# Mutations in a minibinder against a DUF4864 domain-containing protein

The target is a DUF4864 domain-containing protein from Paracoccaceae.

Target sequence: MHRLLSSLALALALSLALSFHPARADDAAAIRTVIADQLAAFDRGDLEAAFAHASPGIQARFGDPRAFGDMVRSGYPMVWDPGRYEMRGLSATPRGQVQTVMFEDAAGILWEADYLMEKVGGVWRIAGVALRRLPGVGS

Starting binder sequence: MRVEVDFESREEMERYRELFRRDFIEFLAESGGDLLAAMMDDDGEPRLTFFMPDEEEFKEIFRYVAERNNLRTDRLRFRYLP

Structure prediction before any mutation:
């Protein structure tokens, strides 16, 4: 264990590695699991499960899983019944984290979504989603 | 509900699109509100289409972005659709 012996370069490299990886890696995996779980819940029609991943603010706003599900179905078909999706970058904000997700909807249209993730009592919740259709490449 | 916003040019539309993308998260952080929104641009028209829970929330977010960036909105055309 005397490797610790204190090679200055080694100590510095370790410090740097810890700064850039451990905390973010755990958050990223947890965040992506929450989003994937909500999408899977929508796919199987389990609105209770999908609603449970929403932040307390969204839950209070819609009151119950059916009202929430009706809103998602009518306004956000790419989330309600996604064809494919891909987790993209993750970034920090003062309120939590933003996970970018790319969706292909049932019509084959590509969307980019920013999921605002908020940690509530140790659990990541979806506090907001902003979607935009991806413009034609090279436009 | 859906809101269509027509701009005078694609350059203006693209500027608003980027500002909206950037500032939506800030709006949520400052308002303490939780919201779902979708935005899409048309493939040739200088137009953004927003999908929002209701008209009042669209107006609130759009005002927030416009005021934050000192943007003029008097020449934009808004069409509110069910």
């Amino acid at each position: 264990m005397h490797r610790l012996l204190s090679s200055l370069a080694l100590a510095l490299a370790l410090s740097l590695a810890l700064s850039f990886h451990p905390a973010r890696a755990d958050d990223a995996a947890a965040i992506r699991t929450v989003i994937a779980d909500q999408l899977a819940a929508f796919d199987r029609g389990d609105l209770e499960a999908a609603f449970a991943h929403a932040s307390p603010g969204i839950q209070a706003r819609f009151g119950d899983p059916r009202a929430f599900g009706d809103m998602v179905r009518s306004g956000y078909p790419m989330v309600w019944d996604p064809g494919r999706y891909e987790m993209r970058g993750l970034s920090a904000t003062p309120r939590g984290q933003v996970q970018t997700v790319m969706f292909e909807d049932a019509a084959g249209i590509l969307w980019e979504a920013d999921y605002l993730m908020e940690k509530v009592g140790g659990v990541w919740r979806i506090a907001g989603v902003a979607l935009r259709r991806l413009p034609g490449v090279g436009s | 509900m859906r809101v269509e916003v027509d701009f005078e040019s694609r350059e203006e539309m693209e500027r608003y699109r980027e500002l909206f993308r950037r500032d939506f998260i800030e709006f949520l952080a400052e308002s303490g509100g939780d919201l779902l929104a979708a935005m899409m641009d048309d493939d040739g028209e200088p137009r953004l289409t927003f999908f929002m829970p209701d008209e009042e929330e669209f107006k609130e977010i759009f005002r927030y972005v416009a005021e934050r960036n000192n943007l003029r909105t008097d020449r934009l055309r808004f069409r509110y659709l069910p």

All structures and changes in binding described here are computational predictions, unconfirmed by measurement.

## Glutamate 60 to aspartate

The candidate carrying glutamate 60 to aspartate is predicted to bind about as tightly as the starting design. Position 60 lies in the binder's second helix, where neither residue keeps a lasting contact with the target, so shortening the acidic side chain appears to matter little. The starting design is retained.

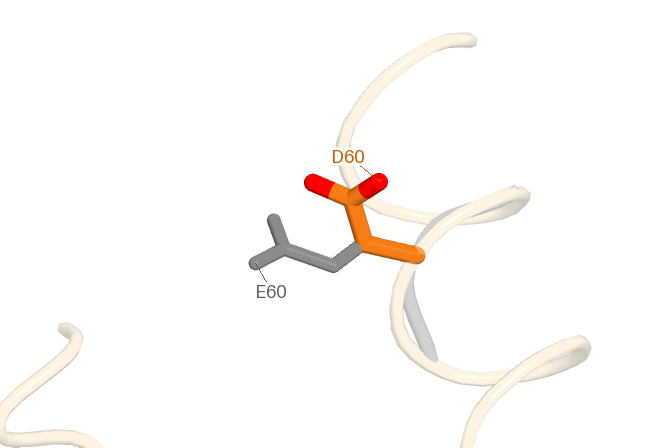
Glutamate 60 (gray) to aspartate (orange), with the old binder superimposed on the new pose and no target residue (blue elsewhere) near enough to draw. Dashes in these pictures mark polar contacts in a single prediction; the text goes by what most predictions agree on, which may be fewer bonds.

## Aspartate 34 to asparagine

With aspartate 34 to asparagine, predicted engagement with the target remains steady. In a binder loop, Asp34 hydrogen-bonds to target Ser55 and Gly57 and forms a salt bridge with Arg95, but lies near the like-charged Glu118. Neutral asparagine exchanges these interactions for hydrogen bonds with target Ile58, Arg61 and Ala127, which may offset the losses. The mutation is not kept.

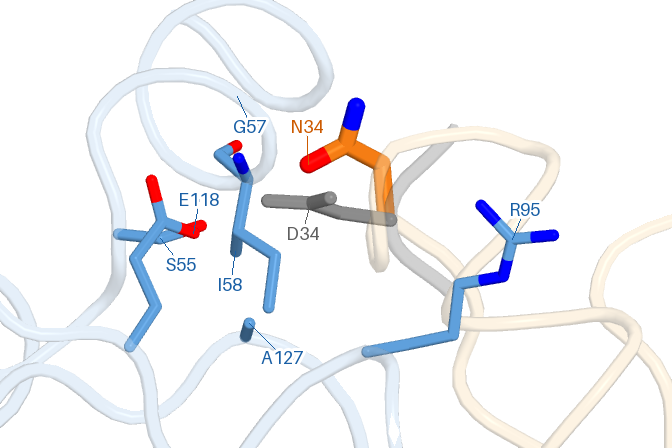
Aspartate 34 to asparagine, with target Ser55, Gly57, Ile58, Arg95, Glu118 and Ala127.

## Leucine 35 to alanine and alanine 37 to aspartate

Together, leucine 35 to alanine and alanine 37 to aspartate are expected to impair binding. Both positions lie in the binder's second strand, where their backbones pair with target Ala127, Val129 and Leu131. The candidate cannot be placed reliably on the target, so its contacts are unknown. A charge within the paired strand may be costly, but the two effects cannot be separated, and both mutations are dropped.

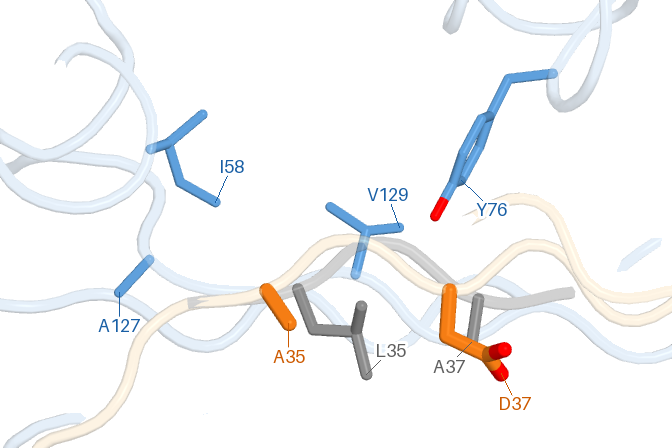
Leucine 35 to alanine and alanine 37 to aspartate, with target Ile58, Tyr76, Ala127 and Val129.

## Leucine 36 to valine

Set against the best design so far, the leucine 36 to valine candidate is indistinguishable in modelled binding. From the second strand, binder Leu36 rests against target Ile58, Met71 and Tyr76. The shorter valine loses Ile58 and a backbone hydrogen bond to Tyr76, yet still packs against Met71 and Tyr76, which apparently suffices. Leucine stays.

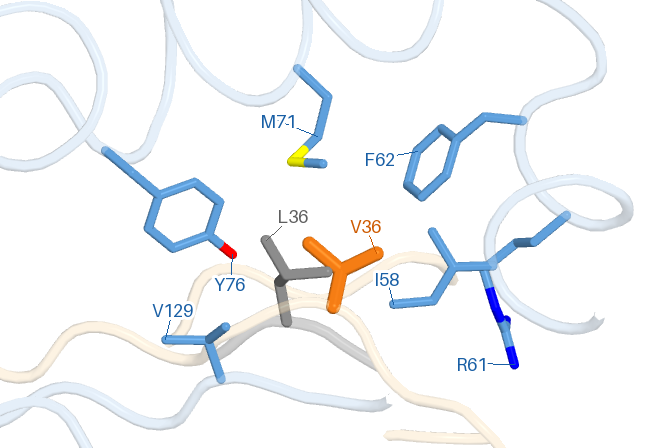
Leucine 36 to valine, among target residues including Ile58, Met71 and Tyr76.

## Methionine 40 to serine

For methionine 40 to serine, the computed verdict is an improved binder. Near the end of the second strand, binder Met40 lies against target Trp111 and Arg133, whereas serine touches only Trp111. No new contact explains the gain, although a small polar residue may be easier to accommodate here than a long, flexible one. This candidate becomes the best design so far.

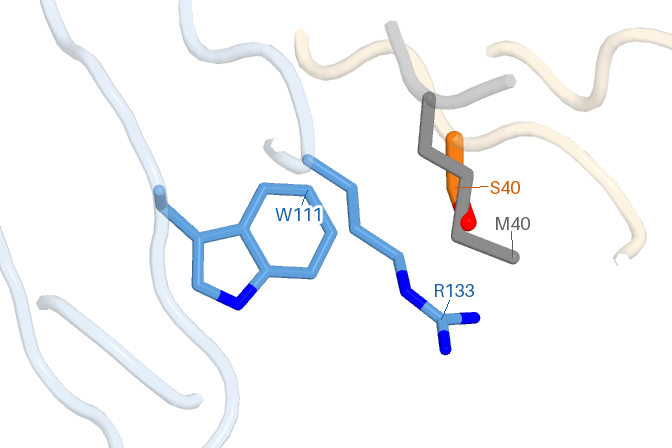
Methionine 40 to serine, beside target Trp111 and Arg133.

## Serine 40 to aspartate

The sequence containing serine 40 to aspartate is predicted to bind more loosely. An acid might seem a natural partner for target Arg133, but aspartate only grazes it and gives up serine's contact with target Trp111. Salt bridges from binder Arg21 to target Glu112 and from binder Asp34 to target Arg95 also disappear, suggesting a wider disturbance. Serine is retained.

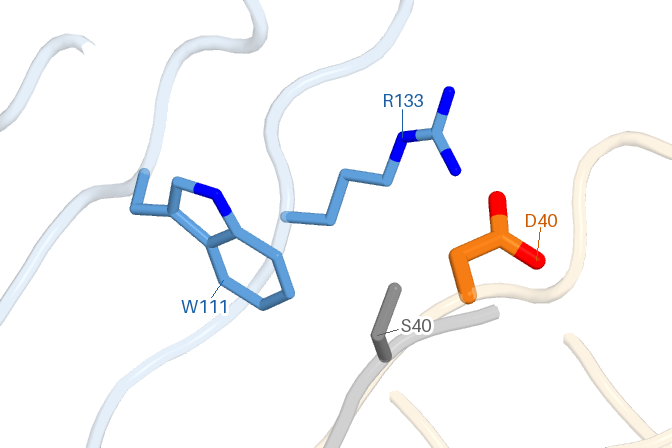
Serine 40 to aspartate, beside target Trp111 and Arg133.

## Alanine 37 to glutamate and aspartate 41 to leucine

With alanine 37 to glutamate and aspartate 41 to leucine, modelled engagement fades sharply. Beforehand, binder Ala37 pairs with the backbone of target Val129 and Leu131, while binder Asp41 only brushes target Arg133. Afterwards, no dependable arrangement of the complex emerges. Both candidates with an acid at position 37 thus fare poorly, which casts suspicion on that charge, although neither tests it alone. Both mutations are discarded.

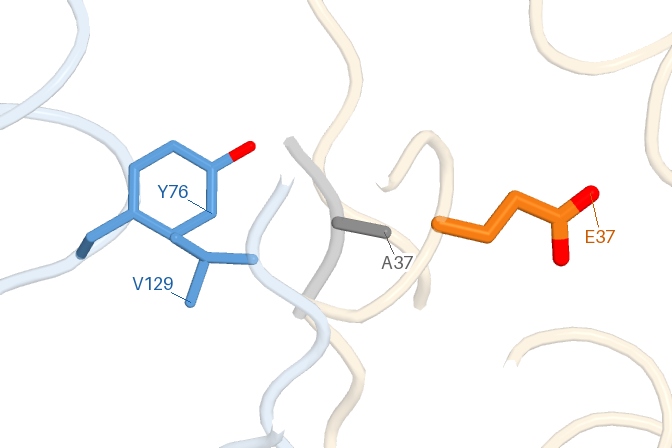
Alanine 37 to glutamate, with the candidate superimposed on the earlier design's pose beside target Tyr76 and Val129.

## Leucine 35 to asparagine

Leucine 35 to asparagine is expected to improve binding. Either residue pairs with target Ala127 and Val129 through its backbone. Elsewhere, binder Ile25 gains contact with target Ala130 and binder Ala37 gains a backbone hydrogen bond to target Tyr76, while binder Phe24 loses target Val129. The benefit may therefore come from a small adjustment in how the binder sits. Asn35 is carried forward with Ser40.

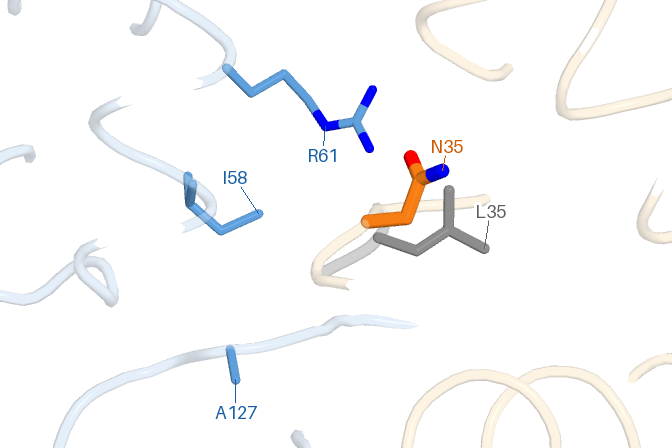
Leucine 35 to asparagine, with target Ile58, Arg61 and Ala127.

## Serine 40 to valine

Compared with the best design so far, the serine 40 to valine candidate shows inferior predicted binding. Valine still touches target Trp111, but backbone hydrogen bonds from binder Met39 to target Arg133 and from binder Leu36 to target Tyr76 are lost. Since methionine, aspartate and valine all trail serine, this position seems to suit a small, uncharged, polar side chain. Serine stays.

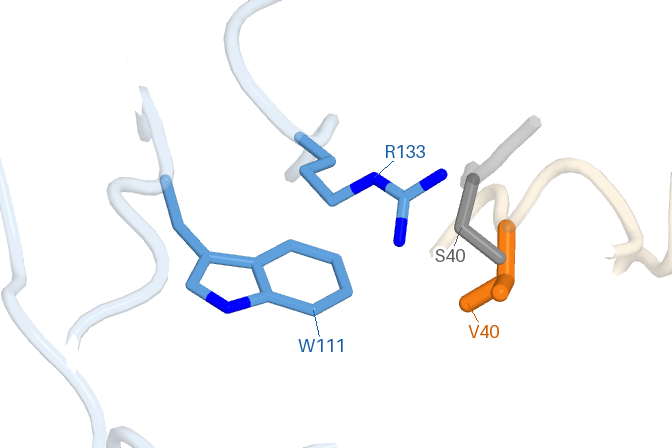
Serine 40 to valine, beside target Trp111 and Arg133.

## Aspartate 34 to asparagine alongside Asn35 and Ser40

For aspartate 34 to asparagine in this newer background, the computed verdict is a greatly impaired binder. Asparagine keeps the hydrogen bond to target Ser55 but loses those to Gly57 and Arg61, along with the Arg95 salt bridge. The flanking binder residues Gly33 and Asn35 also lose backbone bonds to target Arg95 and Ala127, respectively. A mutation tolerated earlier now appears to unsettle the loop and adjoining strand, and it is rejected.

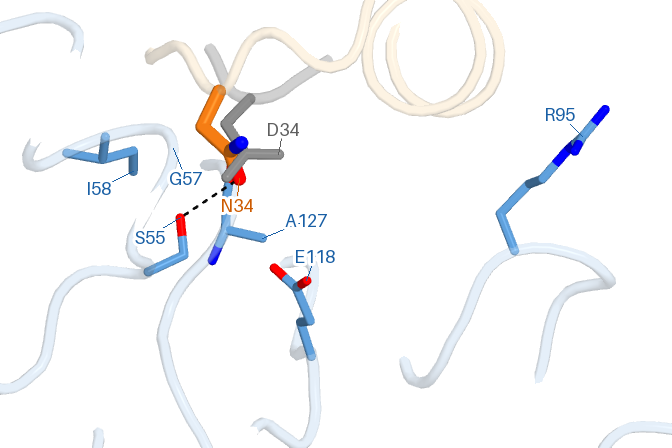
Aspartate 34 to asparagine, among target residues including Ser55, Gly57, Arg95 and Ala127.

## Isoleucine 25 to leucine and phenylalanine 51 to valine

The sequence containing isoleucine 25 to leucine and phenylalanine 51 to valine is predicted to bind more tightly. In the binder's first helix, Ile25 touches target Asp114 and Ala130; leucine, which branches farther from the backbone, also reaches the hydrophobic Val98 and Leu116. In the binder's third strand, Val51 preserves phenylalanine's contacts with target Gly75 and Tyr76.

Broader helix packing may outweigh losses elsewhere, including the salt bridge from binder Arg21 to target Glu112, but neither mutation can be credited alone. Both are carried forward.

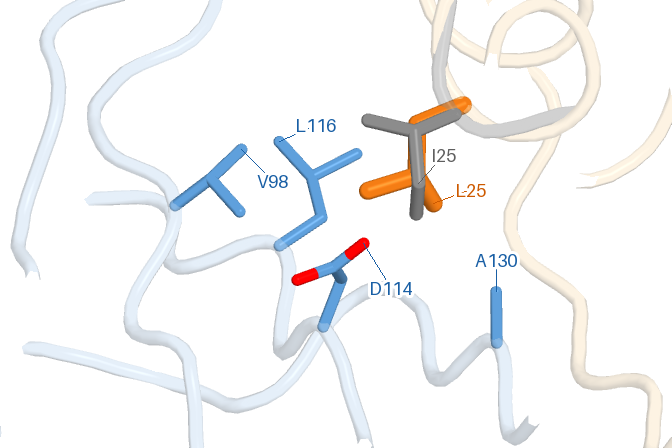
Isoleucine 25 to leucine, with target Val98, Asp114, Leu116 and Ala130.

## Methionine 39 to valine

With methionine 39 to valine, engagement is expected to hold steady. Valine loses methionine's packing against target Arg132 but maintains the second strand's backbone bonds to target Leu131 and Arg133, and binder Arg21 regains its salt bridge. The backbone seems to matter more here than the side chain. The mutation is not adopted.

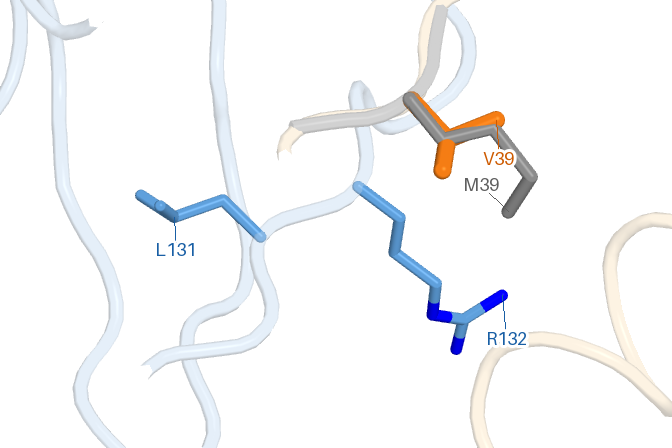
Methionine 39 to valine, beside target Leu131 and Arg132.

## Aspartate 34 to asparagine with Leu25 and Val51 also present

Aspartate 34 to asparagine is predicted to impair binding in this background too. The salt bridge to target Arg95 disappears, and binder Asn34 takes up a backbone bond to target Ala127 as binder Asn35 loses its own. All three candidates with this mutation lack the salt bridge, but only the two that fare worse lose the bond from position 35, so disturbed strand pairing may explain the difference. Aspartate is retained.

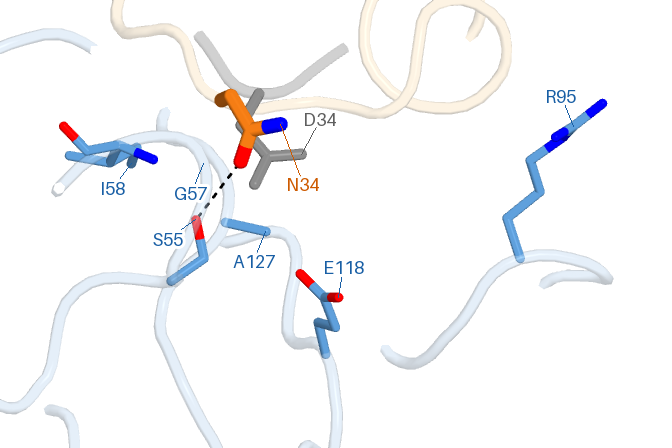
Aspartate 34 to asparagine, among target residues including Ser55, Ile58, Arg95 and Ala127.

## Alanine 38 to serine

Set against the best design so far, the alanine 38 to serine candidate has comparable computed binding. Both small residues fit against target Tyr76 and Leu131 from the second strand, suggesting room for a hydroxyl group. Salt bridges appear from binder Glu18 to target Arg132 and from binder Arg21 to target Glu112, without evident benefit. Alanine stays.

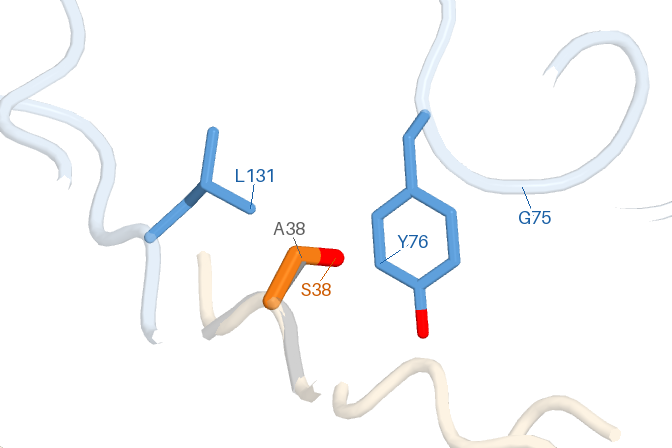
Alanine 38 to serine, with target Gly75, Tyr76 and Leu131.

## Aspartate 41 to proline

For aspartate 41 to proline, the prediction is an impaired binder. At the end of the second strand, binder Asp41 now makes a backbone hydrogen bond to target Arg133, a residue that proline scarcely reaches. Proline restricts the backbone and lacks an amide hydrogen, either of which could account for the lost bond. The mutation is dropped.

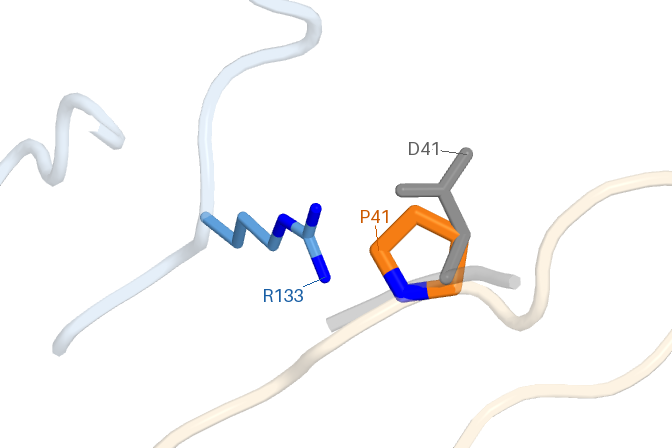
Aspartate 41 to proline, beside target Arg133.

## Phenylalanine 24 to leucine

The candidate carrying phenylalanine 24 to leucine is modelled as binding more loosely. Both residues contact target Ala130 from the first helix, but with leucine, hydrogen bonds from binder Asp34 to target Gly57 and from binder Asn35 to target Ala127 are lost. The larger aromatic ring may help hold the helix and neighbouring loop in position. Phenylalanine is kept.

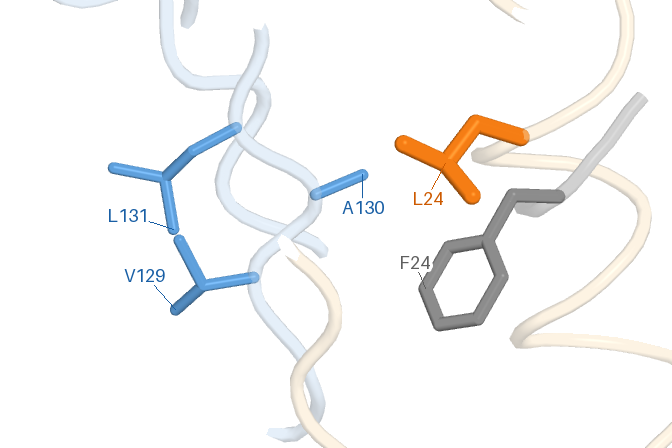
Phenylalanine 24 to leucine, with target Val129, Ala130 and Leu131.

## Methionine 39 to tyrosine

With methionine 39 to tyrosine, predicted engagement is essentially unchanged. Tyrosine preserves the backbone bonds to target Leu131 and Arg133 and the contact with Arg132, and adds packing against Leu131. As with valine, the result suggests a tolerant position, provided the strands remain paired. Methionine stays.

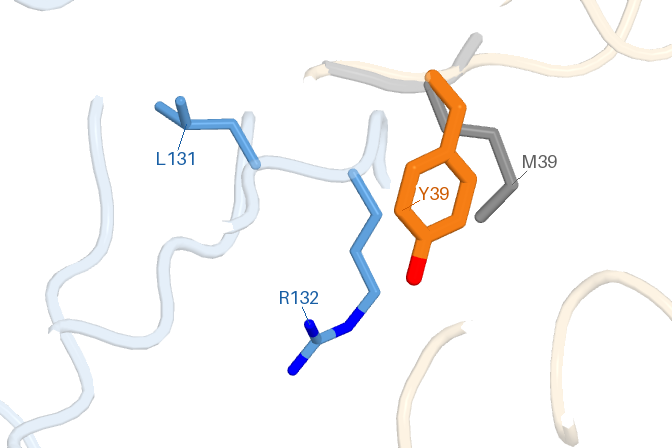
Methionine 39 to tyrosine, beside target Leu131 and Arg132.

## Alanine 38 to phenylalanine

Alanine 38 to phenylalanine is expected to impair binding severely. Whereas alanine fits against target Tyr76 and Leu131, the ring meets Tyr76 and Val129, and binder Asn35 loses its backbone pairing with target Val129. Given that serine is tolerated, the likely cause is excess bulk prying the strands apart. The mutation is rejected.

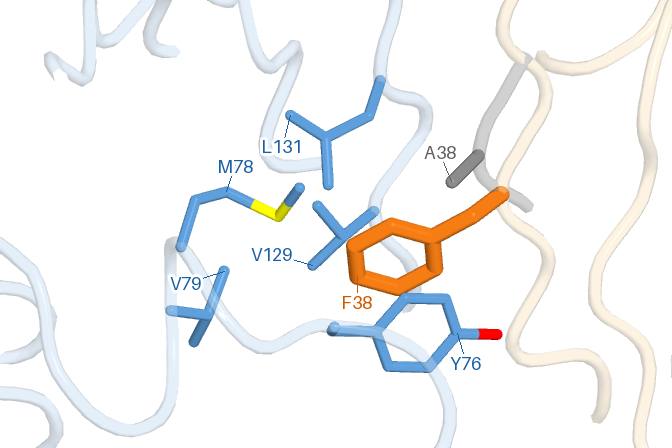
Alanine 38 to phenylalanine, with target Tyr76, Met78, Val79, Val129 and Leu131.

## The resulting design and what the target favors

The best design overall combines isoleucine 25 to leucine, leucine 35 to asparagine, methionine 40 to serine and phenylalanine 51 to valine. Its predicted binding is far better than that of the starting design.

Final binder sequence: MRVEVDFESREEMERYRELFRRDFLEFLAESGGDNLAAMSDDDGEPRLTFVMPDEEEFKEIFRYVAERNNLRTDRLRFRYLP

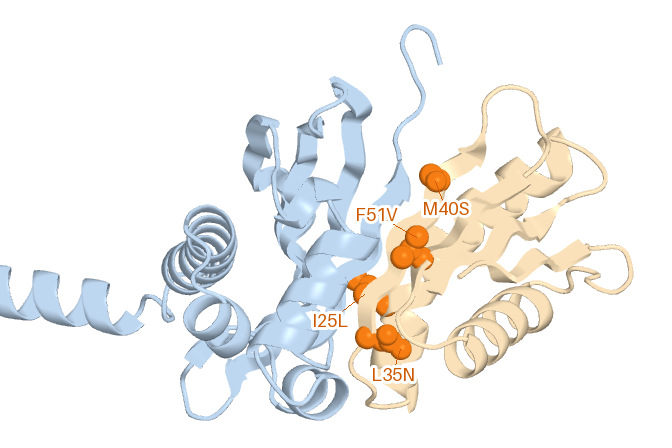
The final complex, with the target in pale blue, the binder in pale orange and side chains that differ from the start as orange spheres.

The predictions favor a binder whose second strand pairs, through the backbone of positions 35, 37 and 39, with the target strand from Ala127 to Arg133. Along this binder strand they favor asparagine at 35, a hydrophobic leucine or valine at 36, a small residue at 38 and serine at 40. Alanine is the safest known choice at 37, while 39 accepts methionine, valine or tyrosine.

Around the strand, they favor phenylalanine at binder position 24 against target Ala130, and aspartate at 34 near target Ser55 and Arg95, at least once binder Asn35 and Ser40 are present. Binder Leu25 and Val51 are favored as a pair, providing hydrophobic contact with target Val98 and Leu116 on one side and Tyr76 on the other.

The predictions disfavor bulk at binder position 38, larger or charged replacements for serine at 40, proline at 41, leucine at 24 and, less certainly, acids at 37. Additional peripheral salt bridges bring no clear predicted gain, and preserving a closely fitted strand pairing appears to matter more.